Mutating a minibinder against a pentapeptide repeat-containing protein

The target is a pentapeptide repeat-containing protein from Bacillota, or possibly one domain of it.

Target sequence: MKRGNTMEKKMFFGREVIEGKTFNALPEMGDKKYYVECKFKGVQAERADMSHTEFNRCEFEGCNFKNAKMQEAVFSNSYFSDCELRSADLTLAKLDHGRIDGCRIDDMRLAGASFESMYMTRNKGKALDVDSVRFGLGGATQTEYERHTAKLRQELSGEKQVKRVIGRHTGGRESERGR

Starting binder: MSEEEKRKEIEKILRELKPLREELAKRKGRKEVTLSQLVQRYGDSNPKLKKLKRMAEEDPLANEIAMEVNKEIQKE

Predicted complex (target, then binder):
Amino acid sequence: MKRGNTMEKKMFFGREVIEGKTFNALPEMGDKKYYVECKFKGVQAERADMSHTEFNRCEFEGCNFKNAKMQEAVFSNSYFSDCELRSADLTLAKLDHGRIDGCRIDDMRLAGASFESMYMTRNKGKALDVDSVRFGLGGATQTEYERHTAKLRQELSGEKQVKRVIGRHTGGRESERGR
Amino acid sequence: MSEEEKRKEIEKILRELKPLREELAKRKGRKEVTLSQLVQRYGDSNPKLKKLKRMAEEDPLANEIAMEVNKEIQKE
């Protein structure tokens, strides 16, 4: 019987649940925290240690995560928009069912990271260790999975998106190769 | 569901997770992994962890029981 323990904090598998809050400064991070439906707006977190922190349905808008430590962090159903992610360390992080849009990602480290049903657009830069990333797209046909994965690899590598050639393949696009 | 019934159900789930524990430990290069790590990795995909996660979301007592029972199982 575990009566007598305080039940004042909402806990989830050893993590304190912080729900529905908006932050303009980085709150406490780490393996004892679970942020749910929180918004991080304009947070300055350069070099901050966010490793092992879990986020679900969170939004990160205009945040500075340059050189942040995000090893083994989990971002579920979460969105990064217009964030600084240069040199952020996402080694072994898990990102699922979310988005990374309009971010700067040069030298973002992704060794062993997992991307499940993730979408990325309008990012700038080239991430590191992309070949080691595990990509998934639950419920997809093999063709959908391959197209999705190729698009993410292009976005992460800093390569220009491949233009779709509808109904025809031509090798005669020599005028565009000079750029 | 009584506390004892919840405890039995949770214990059953946790004992059935041994293959997933071994798989995740191997993937992370570790001897063991925590229950939190299992829920983090598989809680949206594995039916048993999905159920455990829902029980803990709905009832703080179930969350406490899961952490306690997990410790007891890991001592074996």
């Amino acid at each position: 019987m575990k009566r007598g323990n305080t039940m004042e904090k909402k806990m989830f598998f050893g993590r304190e649940v912080i729900e529905g809050k908006t932050f303009n400064a980085l709150p406490e991070m780490g393996d004892k925290k679970y942020y749910v439906e929180c918004k991080f707006k304009g947070v300055q977190a350069e070099r901050a240690d966010m490793s092992h922190t879990e986020f679900n349905r969170c939004e990160f808008e205009g945040c500075n995560f340059k050189n942040a430590k995000m090893q083994e962090a989990v971002f579920s159903n979460s969105y990064f928009s217009d964030c600084e992610l240069r040199s952020a360390d996402l080694t072994l992080a898990k990102l699922d069912h979310g988005r990374i849009d309009g971010c700067r990602i040069d030298d973002m480290r992704l060794a062993g990271a997992s991307f499940e049903s993730m979408y990325m657009t309008r990012n700038k830069g080239k991430a590191l260790d992309v070949d080691s990333v595990r990509f998934g797209l639950g419920g997809a046909t093999q063709t959908e999975y391959e197209r999705h994965t190729a698009k993410l690899r292009q976005e992460l590598s800093g390569e220009k998106q491949v233009k779709r050639v509808i109904g025809r393949h031509t090798g005669g696009r020599e005028s565009e190769r000079g750029r | 569901m009584s506390e004892e019934e919840k405890r039995k159900e949770i214990e059953k789930i946790l004992r059935e997770l041994k293959p997933l524990r071994e798989e995740l430990a191997k993937r992370k290069g570790r001897k063991e992994v925590t229950l939190s790590q299992l829920v983090q990795r598989y809680g949206d995909s594995n039916p048993k962890l999905k159920k455990l996660k829902r029980m803990a979301e709905e009832d703080p007592l179930a969350n406490e029981i899961a952490m306690e029972v997990n410790k007891e199982i890991q001592k074996e």

All structures and outcomes here are model predictions, and none has been checked by experiment.

What does Q40R do to the starting design, our first incumbent? Binder Q40, in helix 2, rests against target V74 and forms a backbone hydrogen bond with target K94. Predicted binding is essentially unchanged. Arginine lies along target H52, E54 and V74 but lacks the bond to K94, so the differences may cancel. The incumbent stays.

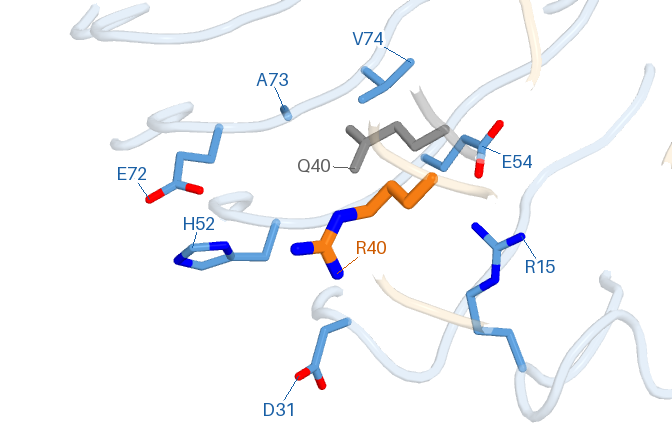
Q40R near target H52, E54 and V74, with the old side chain in gray, the new one in orange and target residues in blue. In every panel, a dashed line is a polar contact in that particular model; a bond that most other predictions lack is treated as absent in the text.

How does E68Q fare? Binder E68, in helix 4, has no lasting contact with the target. The step brings neither a predicted gain nor a loss. Glutamine makes no steady contact either, suggesting that this charge matters little, and the mutation is left behind.

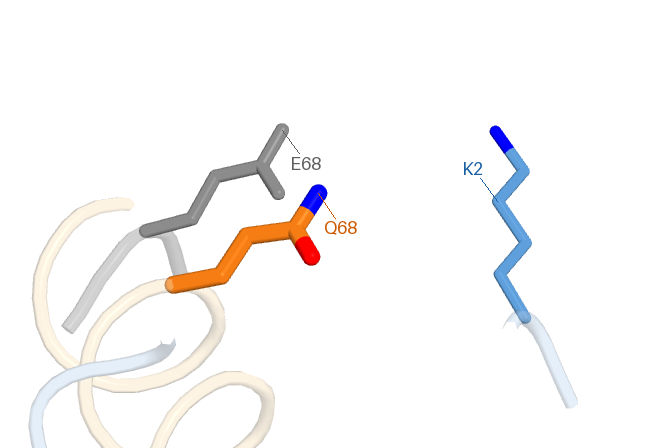
E68Q, shown with target K2.

What follows from L52K? Binder L52, in helix 3, sits against the ring of target F13. The mutation is predicted to weaken binding greatly, and the incumbent stands. The variant cannot be placed reliably on the target. Leucine is one of several nonpolar binder side chains around F13, and a charged group is probably costly in such oily surroundings.

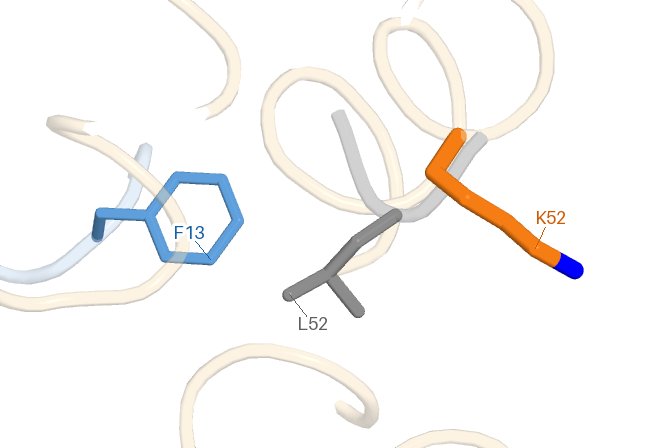
L52K laid onto the earlier design's pose, beside target F13.

What is the effect of P60G? Binder P60, early in helix 4, does not steadily touch the target. The result is a large predicted loss, so proline stays. No dependable binding arrangement emerges, and the contacts do not explain why. Replacing a rigid residue with a very flexible one may loosen the binder's own structure.

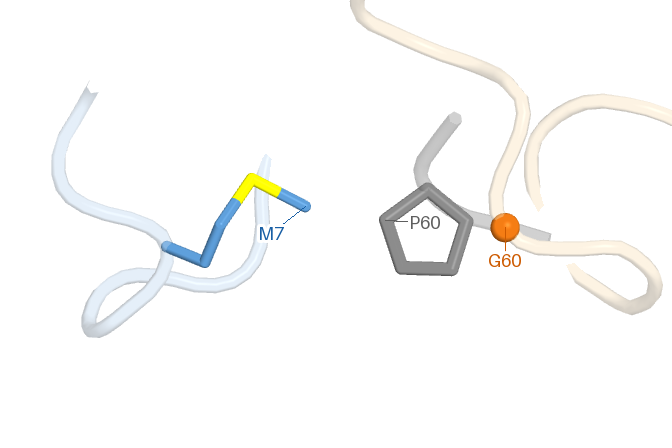
P60G superimposed on the earlier design's pose, with target M7.

What happens with E64Y? Binder E64, also in helix 4, only grazes target K2. Predicted binding holds about level. Tyrosine finds no lasting partner, so its ring apparently adds nothing to the interface, and the incumbent remains.

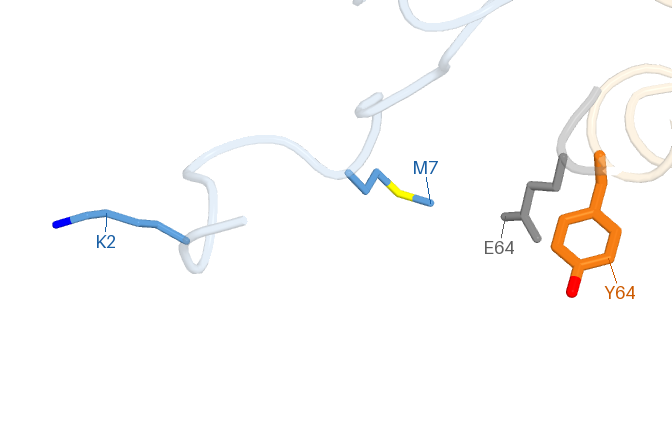
E64Y, shown with target K2 and M7.

Where does E57W lead? Binder E57, in helix 3, leans on target F12. This step gives a large predicted gain, and the variant becomes the incumbent. Tryptophan keeps the F12 contact, extends over target K10, V17, E19, Y34 and V36, and forms a backbone hydrogen bond with K10. Its broad ring probably covers aromatic and aliphatic surface that glutamate leaves exposed. Unlike the tyrosine at binder position 64, it has a patch to settle on.

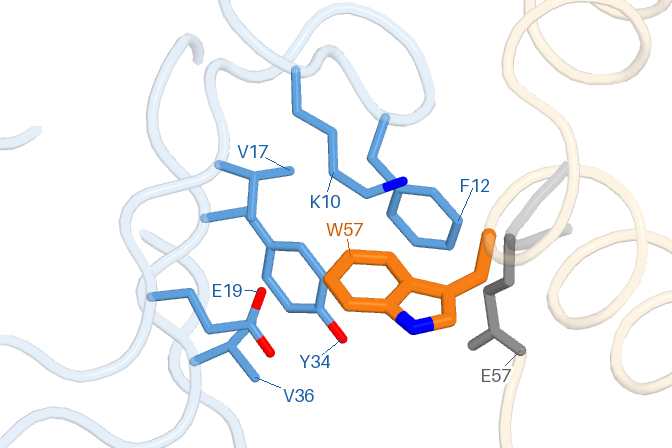
E57W among target K10, F12, V17, E19, Y34 and V36.

What does K53L bring to the design carrying W57? Binder K53, a helical turn from the tryptophan, also lies against target F12. A steep predicted loss follows, and lysine is retained. The model finds no convincing placement for the variant. Although leucine might seem a natural neighbor for phenylalanine, the site may need lysine's slender chain, its charged tip, or both.

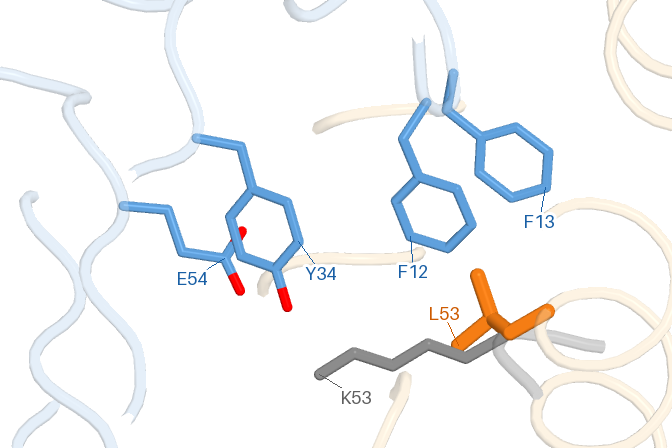
K53L, shown with target F12, F13, Y34 and E54.

How does Q40R behave now that W57 is present? In this incumbent, binder Q40 touches target V74. Predicted binding again stays about the same. Arginine contacts target H52, E54 and V74 and hydrogen-bonds to the H52 backbone, while binder R41 gains hydrogen bonds with target L92 and K94. Extra contacts evidently need not add up to a better design, and glutamine stays.

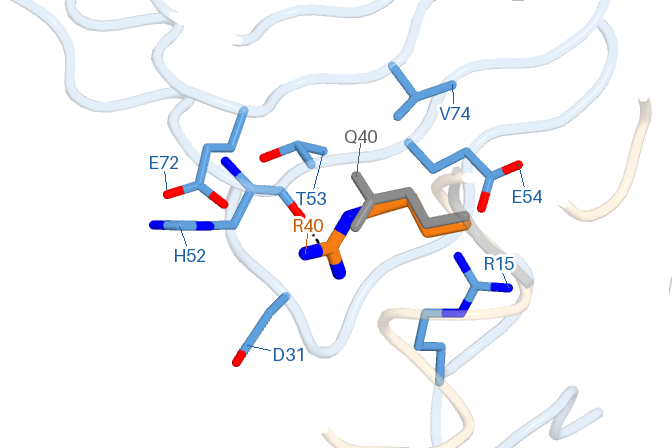
Q40R in the W57 design, near target H52, E54 and V74.

What comes of L35E? Binder L35, in helix 2, is another neighbor of the target's F13 ring. The step is predicted to weaken binding severely and is discarded. The variant has no trustworthy bound position. As with L52K, the likely problem is a charge inside the nonpolar cluster, which now appears to tolerate neither sign.

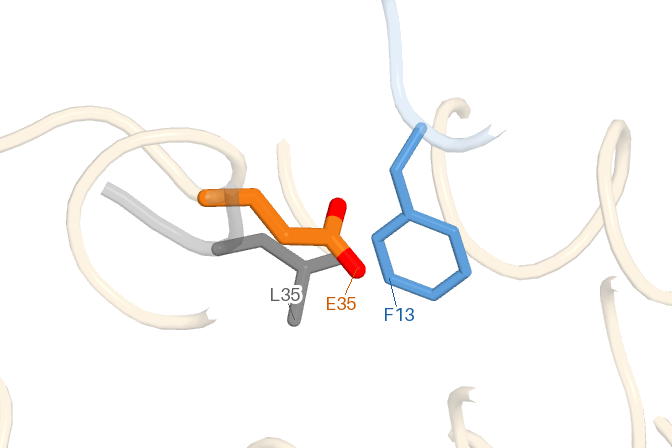
L35E beside target F13.

How does K53N compare with the incumbent? The lysine being replaced is the binder residue that rests on target F12. The outcome is a predicted loss, and the incumbent holds. Asparagine still touches F12 and binder D44 gains a salt bridge with target K94, but binder W57 loses contact with target V36. The shorter, neutral side chain may let the binder shift so that the tryptophan sits less snugly.

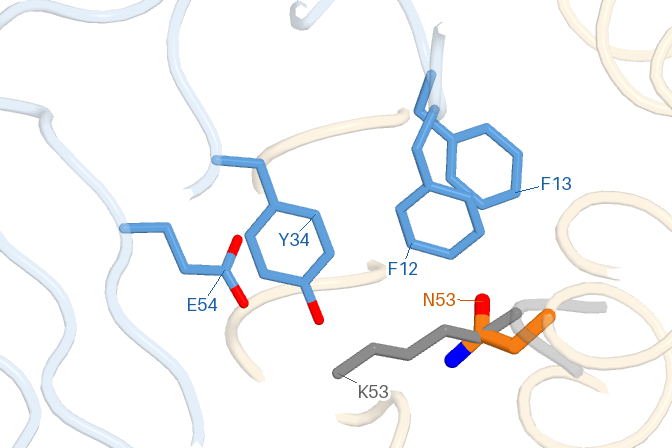
K53N, shown with target F12, F13, Y34 and E54.

What does D44E change? Binder D44, in the loop between helices 2 and 3, lies close to target D96, another negative charge. The mutation is predicted to strengthen binding, and the new incumbent carries both E44 and W57. Glutamate hydrogen-bonds to target N56 and N77, packs against N56 and S76, and no longer crowds D96. Its extra methylene probably carries the charge away from repulsion and toward hydrogen-bond donors.

Nearby, binder Q40 gains a hydrogen bond to the backbone of target H52. Binder R41 bonds with target L92 and K94 and is no longer close to the like-charged target R134. Those R41 bonds also appear with Q40R, without a predicted gain, so they are unlikely to be the whole explanation.

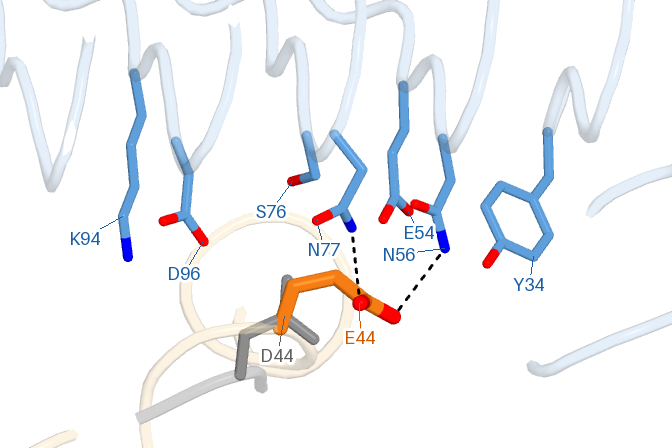
D44E among target N56, S76, N77, K94 and D96.

What is the result of N63D? Binder N63, in helix 4, touches target F12 and hydrogen-bonds to the backbone of target M11 and F13. This step produces a predicted loss and is not carried forward. Aspartate keeps the F12 contact and the F13 bond but loses the bond to M11. Asparagine can both donate and accept hydrogen bonds, whereas the aspartate side chain normally only accepts, which probably suits this stretch of backbone less well.

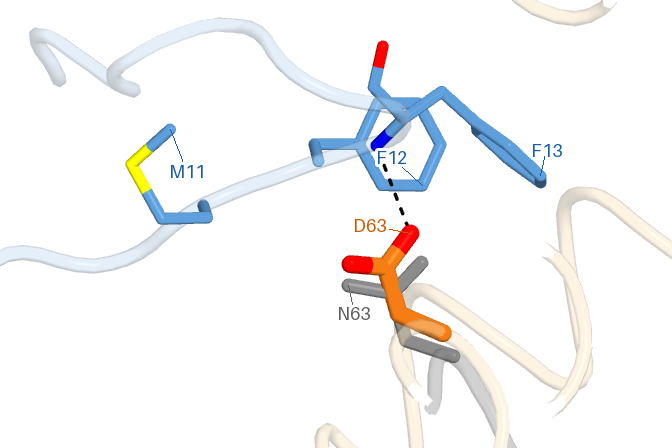
N63D alongside target M11, F12 and F13.

How does K53R perform? In the current incumbent, binder K53 lies against target F12 and Y34, hydrogen-bonds to Y34 and forms a salt bridge with target E54. Arginine is predicted to weaken binding, so lysine remains. The F12 contact and the Y34 bond survive, but the salt bridge and the packing against Y34 do not. Binder S36 also stops packing against target F13, and binder R41 loses its bonds to target L92 and K94. Positive charge alone seems insufficient, perhaps because arginine's wider tip fits poorly here.

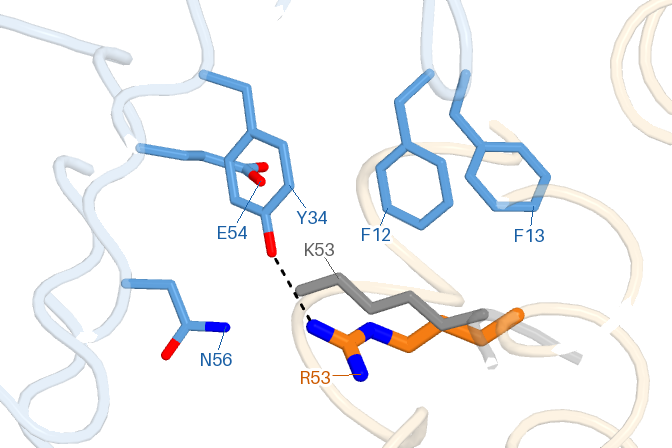
R53 replacing K53, near target F12, Y34 and E54.

What does K53N do with E44 in place? Binder K53 again starts out touching target F12, Y34 and E54. This time the predicted loss is large, and the incumbent is kept. Asparagine retains only the F12 contact. Binder S36 trades target F13 for a hydrogen bond with target R15, while binder R41 loses its bond to target L92 and comes close to target R134. The greater cost may reflect lysine having more to lose in this design. Taken together, the leucine, arginine and asparagine variants suggest that length, shape and charge all count.

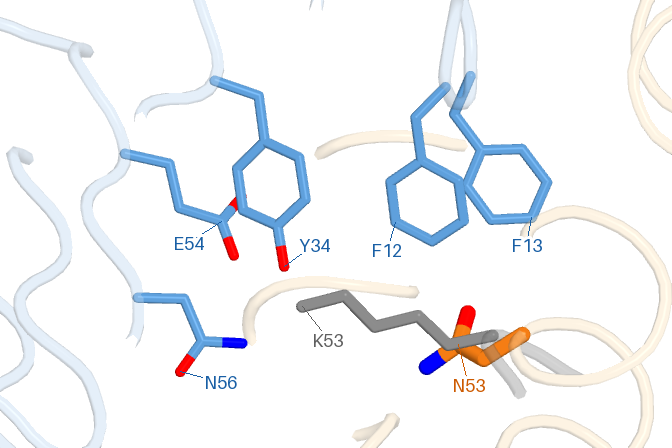
K53N in the E44 and W57 design, with target F12, Y34 and E54.

What about V39T? Binder V39, in helix 2, presses against target F13. The mutation is predicted to weaken binding sharply, so valine stays. Threonine still touches F13, but binder S36 moves from F13 to target R15, and binder R41 again loses its bond to target L92 and nears target R134. The two side chains are similar in shape, so the likely cause is a hydroxyl replacing a methyl group beside the ring. A contact can persist even when its chemistry is less suitable.

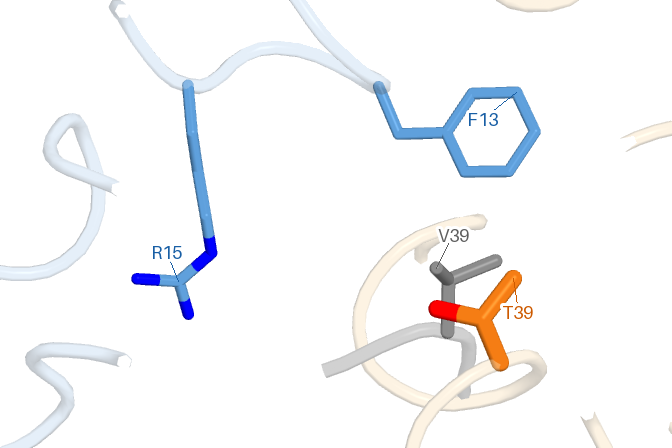
V39T, shown with target F13 and R15.

The best design overall carries E57W and D44E, and it shows a large predicted gain over the start, with a confidently modelled interface.

Final binder: MSEEEKRKEIEKILRELKPLREELAKRKGRKEVTLSQLVQRYGESNPKLKKLKRMAWEDPLANEIAMEVNKEIQKE

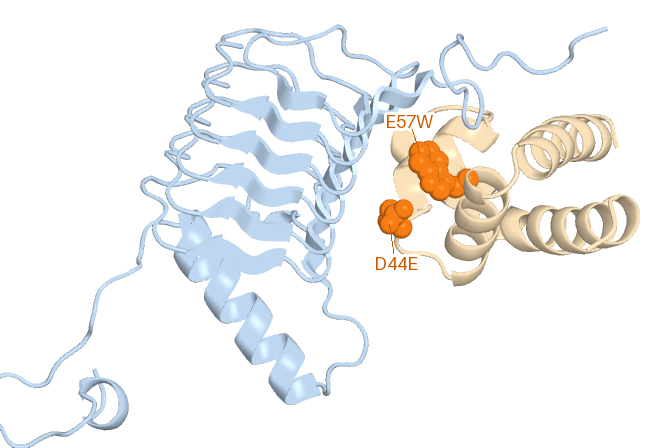
The whole final complex, with the target in pale blue, the binder in pale orange and the side chains that differ from the start as orange spheres.

For this target, the predictions favor a binder built around the loop bearing F12 and F13. Target F13 wants nonpolar neighbors, supplied by binder L35, V39 and L52, with A56, A66 and M67 also in contact, although those are untested. Tryptophan at binder position 57 is favored for covering target F12 and the adjoining patch of V17, Y34 and V36.

The favored polar residues are specific: lysine at binder position 53 for target Y34 and E54, asparagine at 63 for the backbone of target M11 and F13, and glutamate at 44 for target N56 and N77. The mutations tried at binder positions 40, 64 and 68 make little predicted difference. The predictions argue against charges or a hydroxyl in place of the nonpolar residues around target F13, against glycine for binder P60, and against assuming that a similar side chain will serve for binder K53 or N63.